Client: The target is an FeS-binding protein from unclassified Nitrospirota, possibly a single domain of it: MRRKVYLTFPRHLIQKSLIYQVGHQFEVVTNIRCASVTEDLGLVGLEFEGEPSEIKAALNFLEAEGVKVEPVVMDVVE

The starting minibinder is: SEISEENREVFRLLAELLDKNDIDAAEVYRAAMEENGFDKIDEMLGKARKKMSFEEAKELNAALGDFILWVKFLKKKKKKKKK

The predicted pose of the binder on its target:
């Protein structure tokens, strides 16, 4: 399964290597698709590849660390 | 611009993986600073990822994610300091 999300990192979390930790702790492959940084936040588009349960666990870990997770919604009206 | 010990170790691993695969880390850095440099990075890494073990490719992708985020944050921070 592939799932793309937007992750919003508060400034203090950028230094914690959270993307590396996700790849290490869960059976998922991550691929960064975009990054945009403001003064106090990092926005990252990250694509996960793995079992749905592993992806869910990885996203729960990120939320527990304080990362905002927003799923990329497929636009079906196109 | 203080880098954490965790990030320092992750970036060391990234540099080792890039060097092992004859990928110029300076070009990856420059591409990471560009707004649309991700396609260039994917091209530079694509063939190397297919030759790596699954675990190495997974670690490369994860380390690269943190690296890109940090590089863009440093770029933004430098612009602020100029004021």

Consultant: Every structure here, and every rise, fall or lack of change in binding, is a computed estimate rather than a measurement.

Client: Is binding worse or better with the binder swaps Phe38 to Tyr and Leu69 to Thr?

Consultant: Worse, by prediction. Phe38, in the binder's third helix, rests on target Arg33, Cys34 and Ala35. Leu69, in the fourth, fits against target Phe9, Ile14, Gly42 and Val44. Both swaps add a hydroxyl to a nonpolar side chain, which may hurt, but the variant has no reliable placement and neither swap can be singled out.

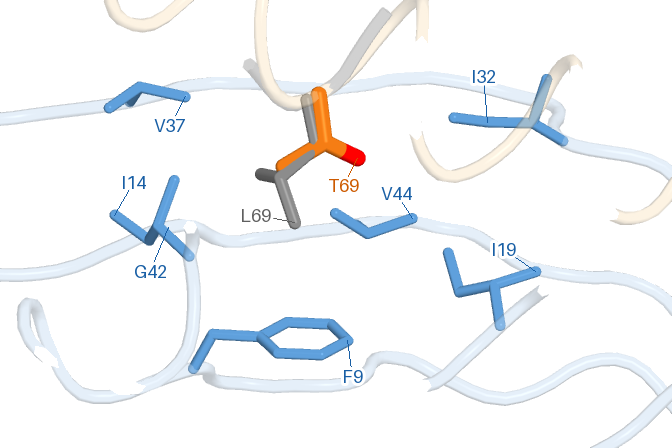
Leu69 to Thr near target Phe9, Ile14, Gly42 and Val44, with the old side chain gray, the new one orange and target residues blue. In every panel, a dashed line is a polar contact in that particular model; the text goes by what most predictions agree on, which may be fewer bonds.

Client: Gain, loss or no change from Trp70 to Asp?

Consultant: A predicted loss. Trp70, also in the fourth helix, lies against target Gln15. The variant's pose is uncertain, but a small, charged side chain presumably cannot replace that broad ring.

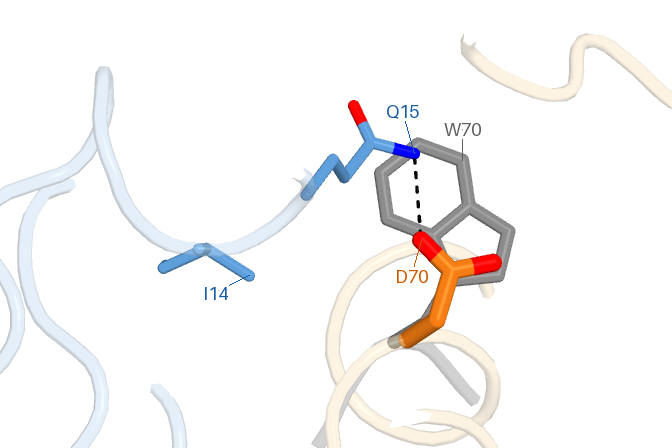
Trp70 to Asp beside target Ile14 and Gln15.

Client: Suppose Ser4 to Val and Lys58 to Glu are introduced. What happens to binding?

Consultant: It is expected to weaken. Ser4, in the binder's opening loop, hydrogen-bonds to the backbone of target Gln15. Lys58, in the fourth helix, bonds to the backbone of target Gly23 and Phe26 and lies along Val28 and Val29. Both swaps remove a side-chain hydrogen-bond donor, and Glu brings negative charge near target Glu27. Either could matter, and no dependable pose emerges.

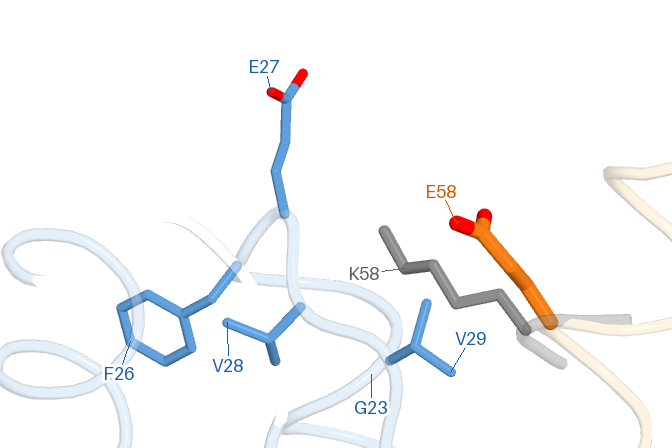
Lys58 to Glu near target Gly23, Phe26, Glu27 and Val29.

Client: Imagine a version differing from the reference, the best design so far, only by Leu69 to Glu. How does its affinity compare?

Consultant: Its predicted affinity is far lower. The model cannot place it with confidence, but the likely trouble is burying a charge against target Phe9, Ile14 and Val44, where nothing compensates for its lost water.

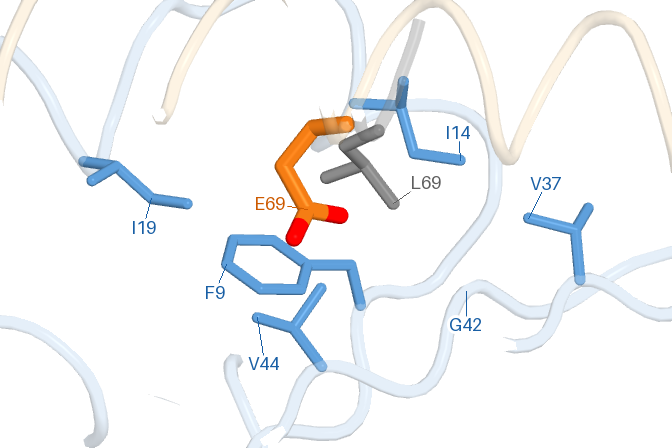
Leu69 to Glu, laid onto the earlier design's pose, near target Phe9, Ile14 and Val44.

Client: Is binding worse or better with Asn61 to Ser and Lys76 to Pro?

Consultant: Neither; it is modelled as about the same. Both sit in the fourth helix. Ser61 keeps Asn's hydrogen bond to the backbone of target Thr30, while Pro76 gives up Lys's contact with target Val37 and Thr38. The binder also gains contacts with target Glu27 and Asn31 and loses some with Ile14 and Gln15, so the effects may cancel. The reference stays.

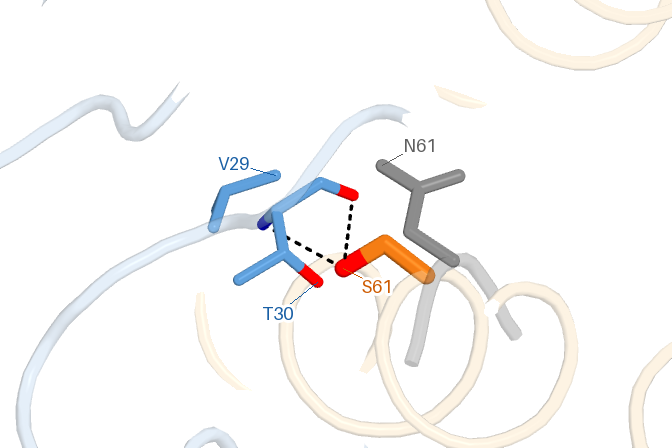
Asn61 to Ser beside target Val29 and Thr30.

Client: Gain, loss or no change from Lys76 to Thr?

Consultant: No real change is predicted, so it is not kept. Thr still touches target Thr38 but no longer reaches Val37, and the binder's N-terminal end again loses contacts with target Ile14 and Gln15. The long lysine seems dispensable.

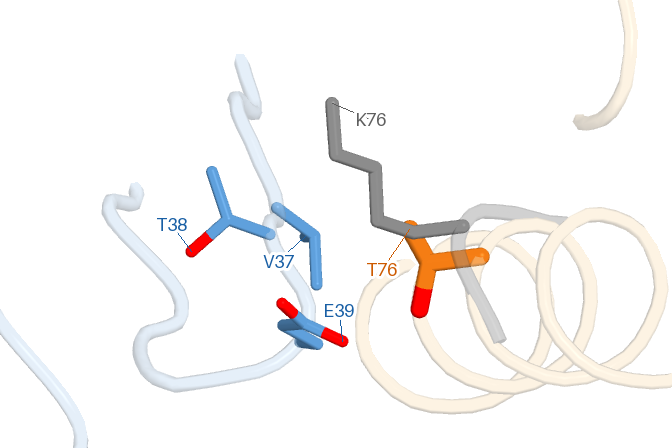
Lys76 to Thr near target Val37, Thr38 and Glu39.

Client: Suppose Lys58 to Trp goes in. What happens?

Consultant: Binding is expected to weaken greatly, and no trustworthy pose is found. A rigid, bulky ring probably cannot follow lysine's path along target Val28 and Val29 to the backbone of Gly23 and Phe26.

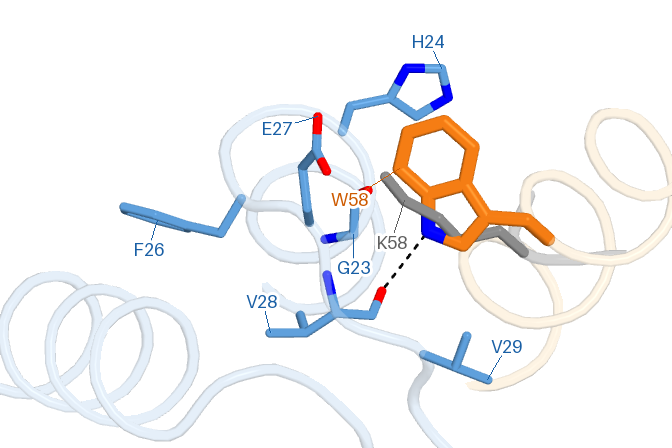
Lys58 to Trp near target Gly23, His24, Phe26 and Val29.

Client: Imagine only Lys58 to Gln. How does affinity compare?

Consultant: It is computed to be lower than the reference's. Gln can donate hydrogen bonds, but it is shorter and neutral. The placement is again uncertain, though the result suggests that the target backbone here prefers a long, positively charged partner.

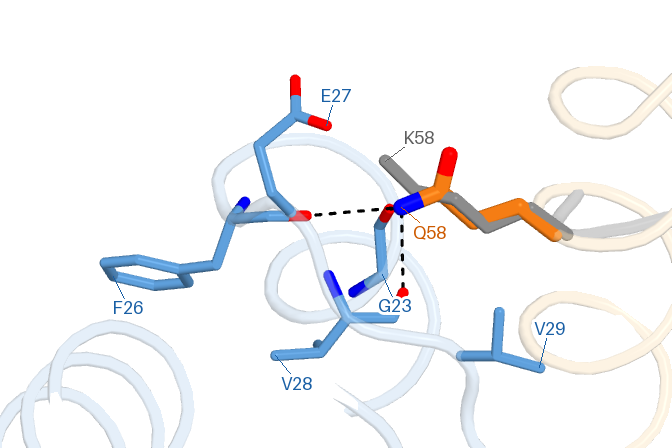
Lys58 to Gln near target Gly23, Phe26, Glu27 and Val28.

Client: Is binding worse or better with Ala62 to Gly?

Consultant: Better, in the prediction, and this becomes the reference. Ala62, in the fourth helix, presses on target Tyr20. Gly only grazes target Ile19, Tyr20 and Thr30, while the neighboring binder Asn61 gains contact with target Val29. Glycine usually destabilizes a helix, but removing the methyl may let this one settle closer to the target.

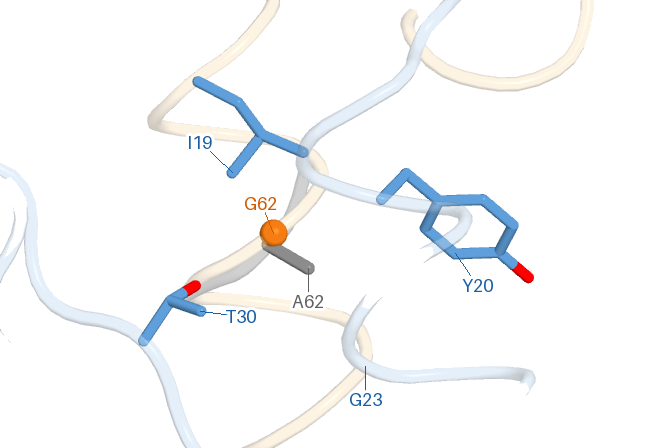
Ala62 to Gly among target Ile19, Tyr20, Gly23 and Thr30.

Client: Gain, loss or no change from Lys72 to Tyr?

Consultant: Essentially no change is computed, and Lys stays. From the fourth helix, either side chain lies on target Ala35 and Val37, so a carbon chain and a ring appear to serve alike. Elsewhere, binder Asn7 loses a bond to target Ser17 and Trp70 loses contact with target Gln15, without evident net cost.

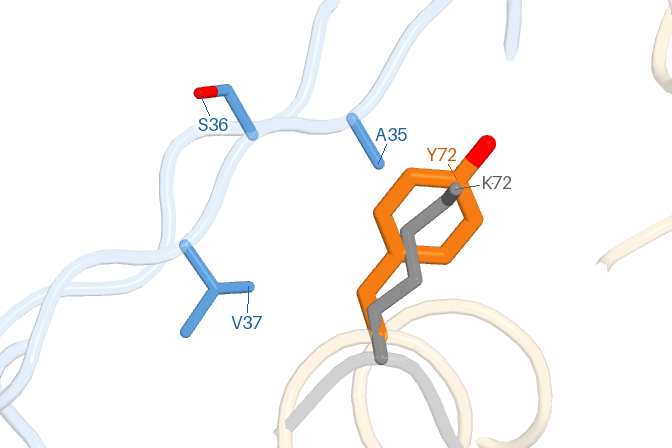
Lys72 to Tyr beside target Ala35, Ser36 and Val37.

Client: Suppose Leu69 to Glu is introduced now, with Gly62 present. What happens?

Consultant: Predicted binding weakens sharply, again without a credible pose. Leucine still covers target Phe9, Ile14, Gly42 and Val44 in this reference, and that greasy patch seems just as inhospitable to charge.

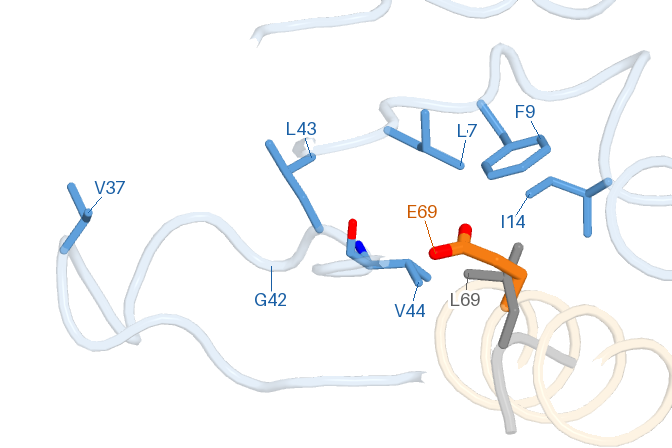
Leu69 to Glu near target Phe9, Ile14, Gly42 and Val44.

Client: Imagine only Asn7 to Leu. How does affinity compare?

Consultant: Predicted affinity is higher, so Leu7 joins Gly62 in the reference. Asn7, in the first helix, hydrogen-bonds to target Ser17 and the backbone of Ile14 and Gln15. Leu gives up those bonds and lies along the target's Gln15, Lys16 and Ser17 loop, while binder Glu6 takes up bonding to Ser17. Nonpolar packing beside a polar neighbor seems to suit this loop better.

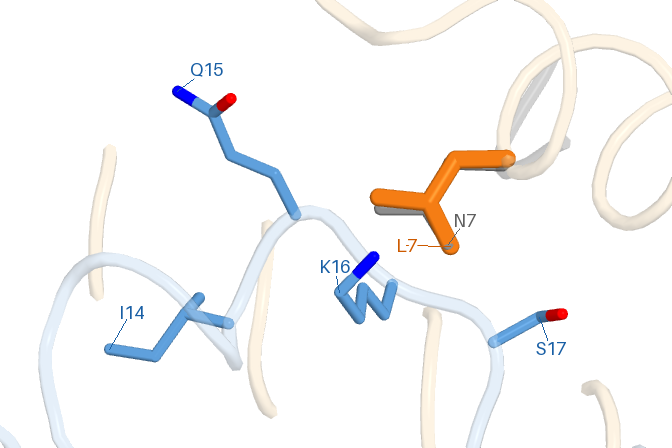
Asn7 to Leu beside target Ile14, Gln15, Lys16 and Ser17.

Client: Is binding worse or better with Leu7 to Arg and Asp66 to Val?

Consultant: Far worse, as modelled. Arg7 bonds to the backbone of target Gln15 but loses leucine's packing, and binder Ser4 and Glu6 lose their bonds to that loop. Asp66, in the fourth helix, hydrogen-bonds to the backbone of target Ile19 and Tyr20. Val touches target Ser17 and Tyr20 but cannot make such bonds, which may leave backbone groups unsatisfied. The pair leaves each swap's share unclear.

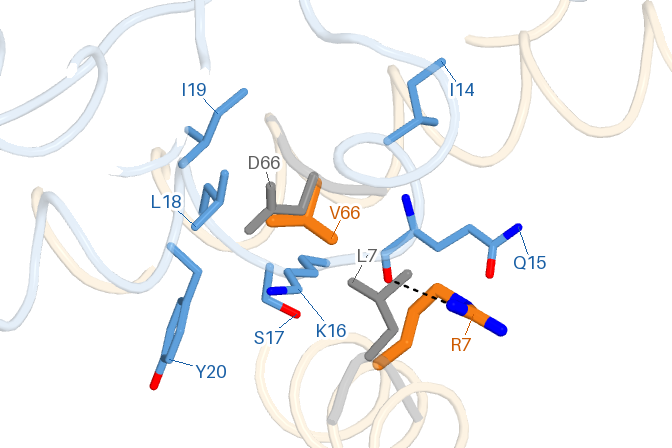
Asp66 to Val and Leu7 to Arg near target Gln15, Ser17, Ile19 and Tyr20.

Client: Gain, loss or no change from Lys58 to Arg and Lys77 to Gln?

Consultant: A predicted gain, and both carry forward. In the current reference, Lys58 bonds to the backbone of target Gly23 and forms a salt bridge with Glu27. Arg trades that bridge for packing on Glu27, and its broader tip bonds to the backbone of Gly23, His24 and Phe26. Farther along the helix, Lys77 sits near the positive target Arg11, and neutral Gln removes that like-charge pairing while hardly touching it. Either swap or both could be responsible.

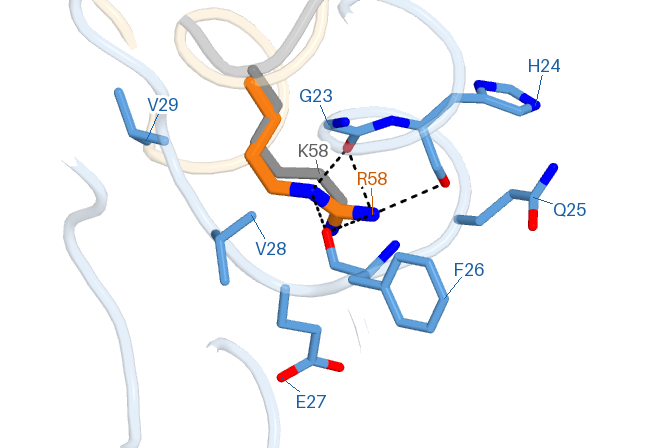
Lys58 to Arg near target Gly23, His24, Phe26 and Glu27.

Client: Suppose Leu7 to Arg and Lys76 to Ala go in. What happens?

Consultant: Binding is expected to weaken. Arg7 engages target Gln15 but leaves Lys16 and Ser17, and binder Ser4 and Glu6 lose backbone bonds to the loop. Ala76 keeps target Thr38 and loses Val37. Since Thr76 does likewise harmlessly, Arg7 is the likelier cause.

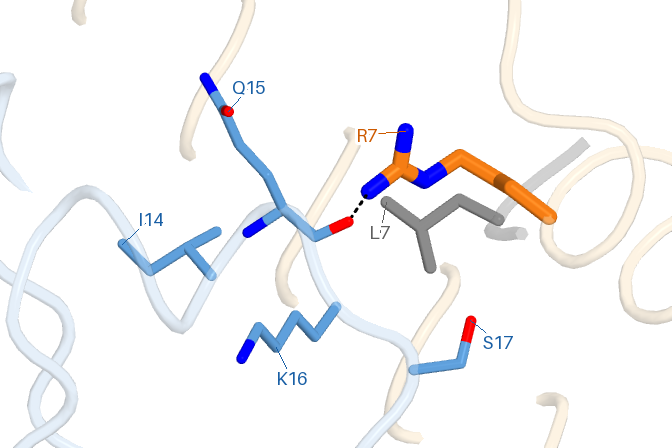
Leu7 to Arg beside target Gln15, Lys16 and Ser17.

Client: Imagine Leu7 to Arg alone. How does affinity compare?

Consultant: Predicted affinity is lower, so this swap is enough to do harm. Arg bonds to the backbone of target Ile14 and Gln15, yet leucine's packing on Lys16 and Ser17 goes, along with backbone bonds made by binder Ser4 and Glu6. The new bonds apparently do not repay the disturbed fit.

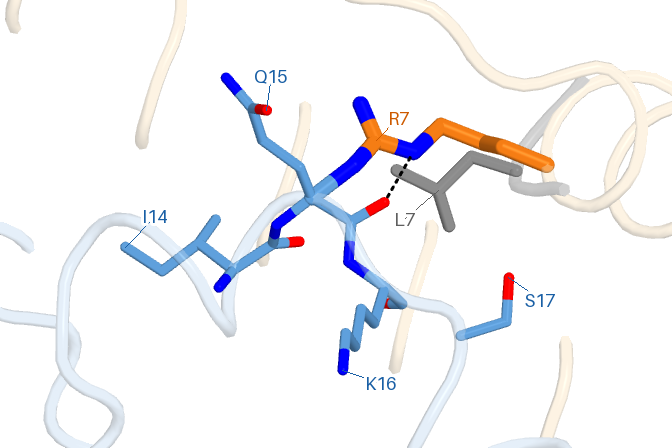
Leu7 to Arg near target Ile14, Gln15, Lys16 and Ser17.

Client: Is binding worse or better with Glu6 to Arg?

Consultant: Worse, by prediction. Glu6, in the first helix, rests on target Lys16 and hydrogen-bonds to Ser17 and Gln21. Arg only brushes these, and binder Leu7 also slips off Lys16. The site probably wants a hydrogen-bond acceptor, and positive charge beside that lysine may add to the cost.

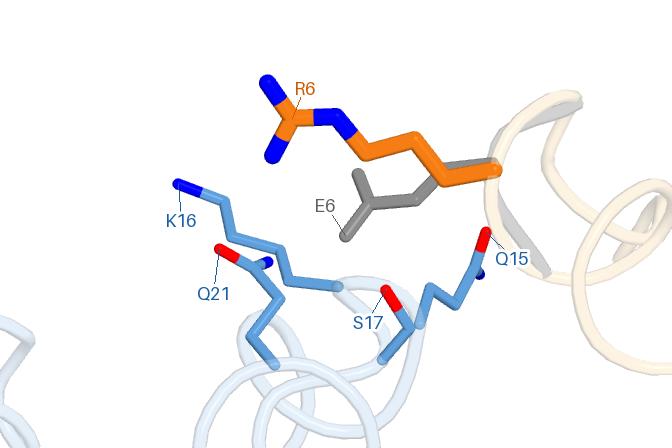
Glu6 to Arg near target Lys16, Ser17 and Gln21.

Client: Gain, loss or no change from Glu9 to Phe?

Consultant: Little change is predicted, and Glu stays. This first-helix residue has no consistent target contact, and Phe merely skims target Tyr20, presumably too lightly to matter.

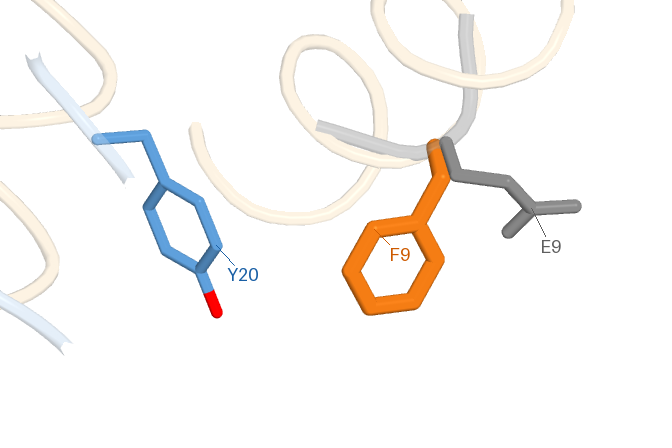
Glu9 to Phe near target Tyr20.

Client: Which design is best overall?

Consultant: The one carrying Asn7 to Leu, Lys58 to Arg, Ala62 to Gly and Lys77 to Gln. It is predicted to bind far better than the start, with a confidently modelled interface in which Gly62 makes a backbone-to-backbone hydrogen bond with target Tyr20.

Its sequence is: SEISEELREVFRLLAELLDKNDIDAAEVYRAAMEENGFDKIDEMLGKARKKMSFEEARELNGALGDFILWVKFLKKQKKKKKK

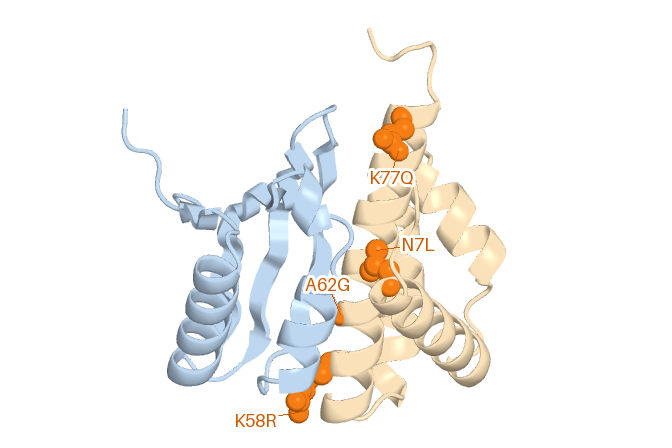
The whole final complex, with the target pale blue, the binder pale orange and side chains that differ from the start as orange spheres.

Client: What does this target want from a binder?

Consultant: The predictions favor a fourth helix with hydrophobic Leu69 on target Phe9, Ile14 and Val44, bulky Trp70 on target Gln15, and tiny Gly62 beside target Tyr20. Position 58 wants a long, positive donor for the target backbone from Gly23 to Phe26. On the first helix, they favor nonpolar Leu7 and hydrogen-bond-accepting Glu6 along the target loop from Gln15 to Ser17.

Arg58 and neutral Gln77 are supported only as a pair. Keeping Phe38 on the target strand from Ile32 to Ala35, and Asp66 on the backbone of target Ile19 and Tyr20, looks prudent, though neither is swapped alone. Binder positions 9, 72 and 76 appear tolerant. The predictions argue against negative charge at 69 above all, and also against Trp or Gln at 58, Asp at 70 and Arg at 6 or 7.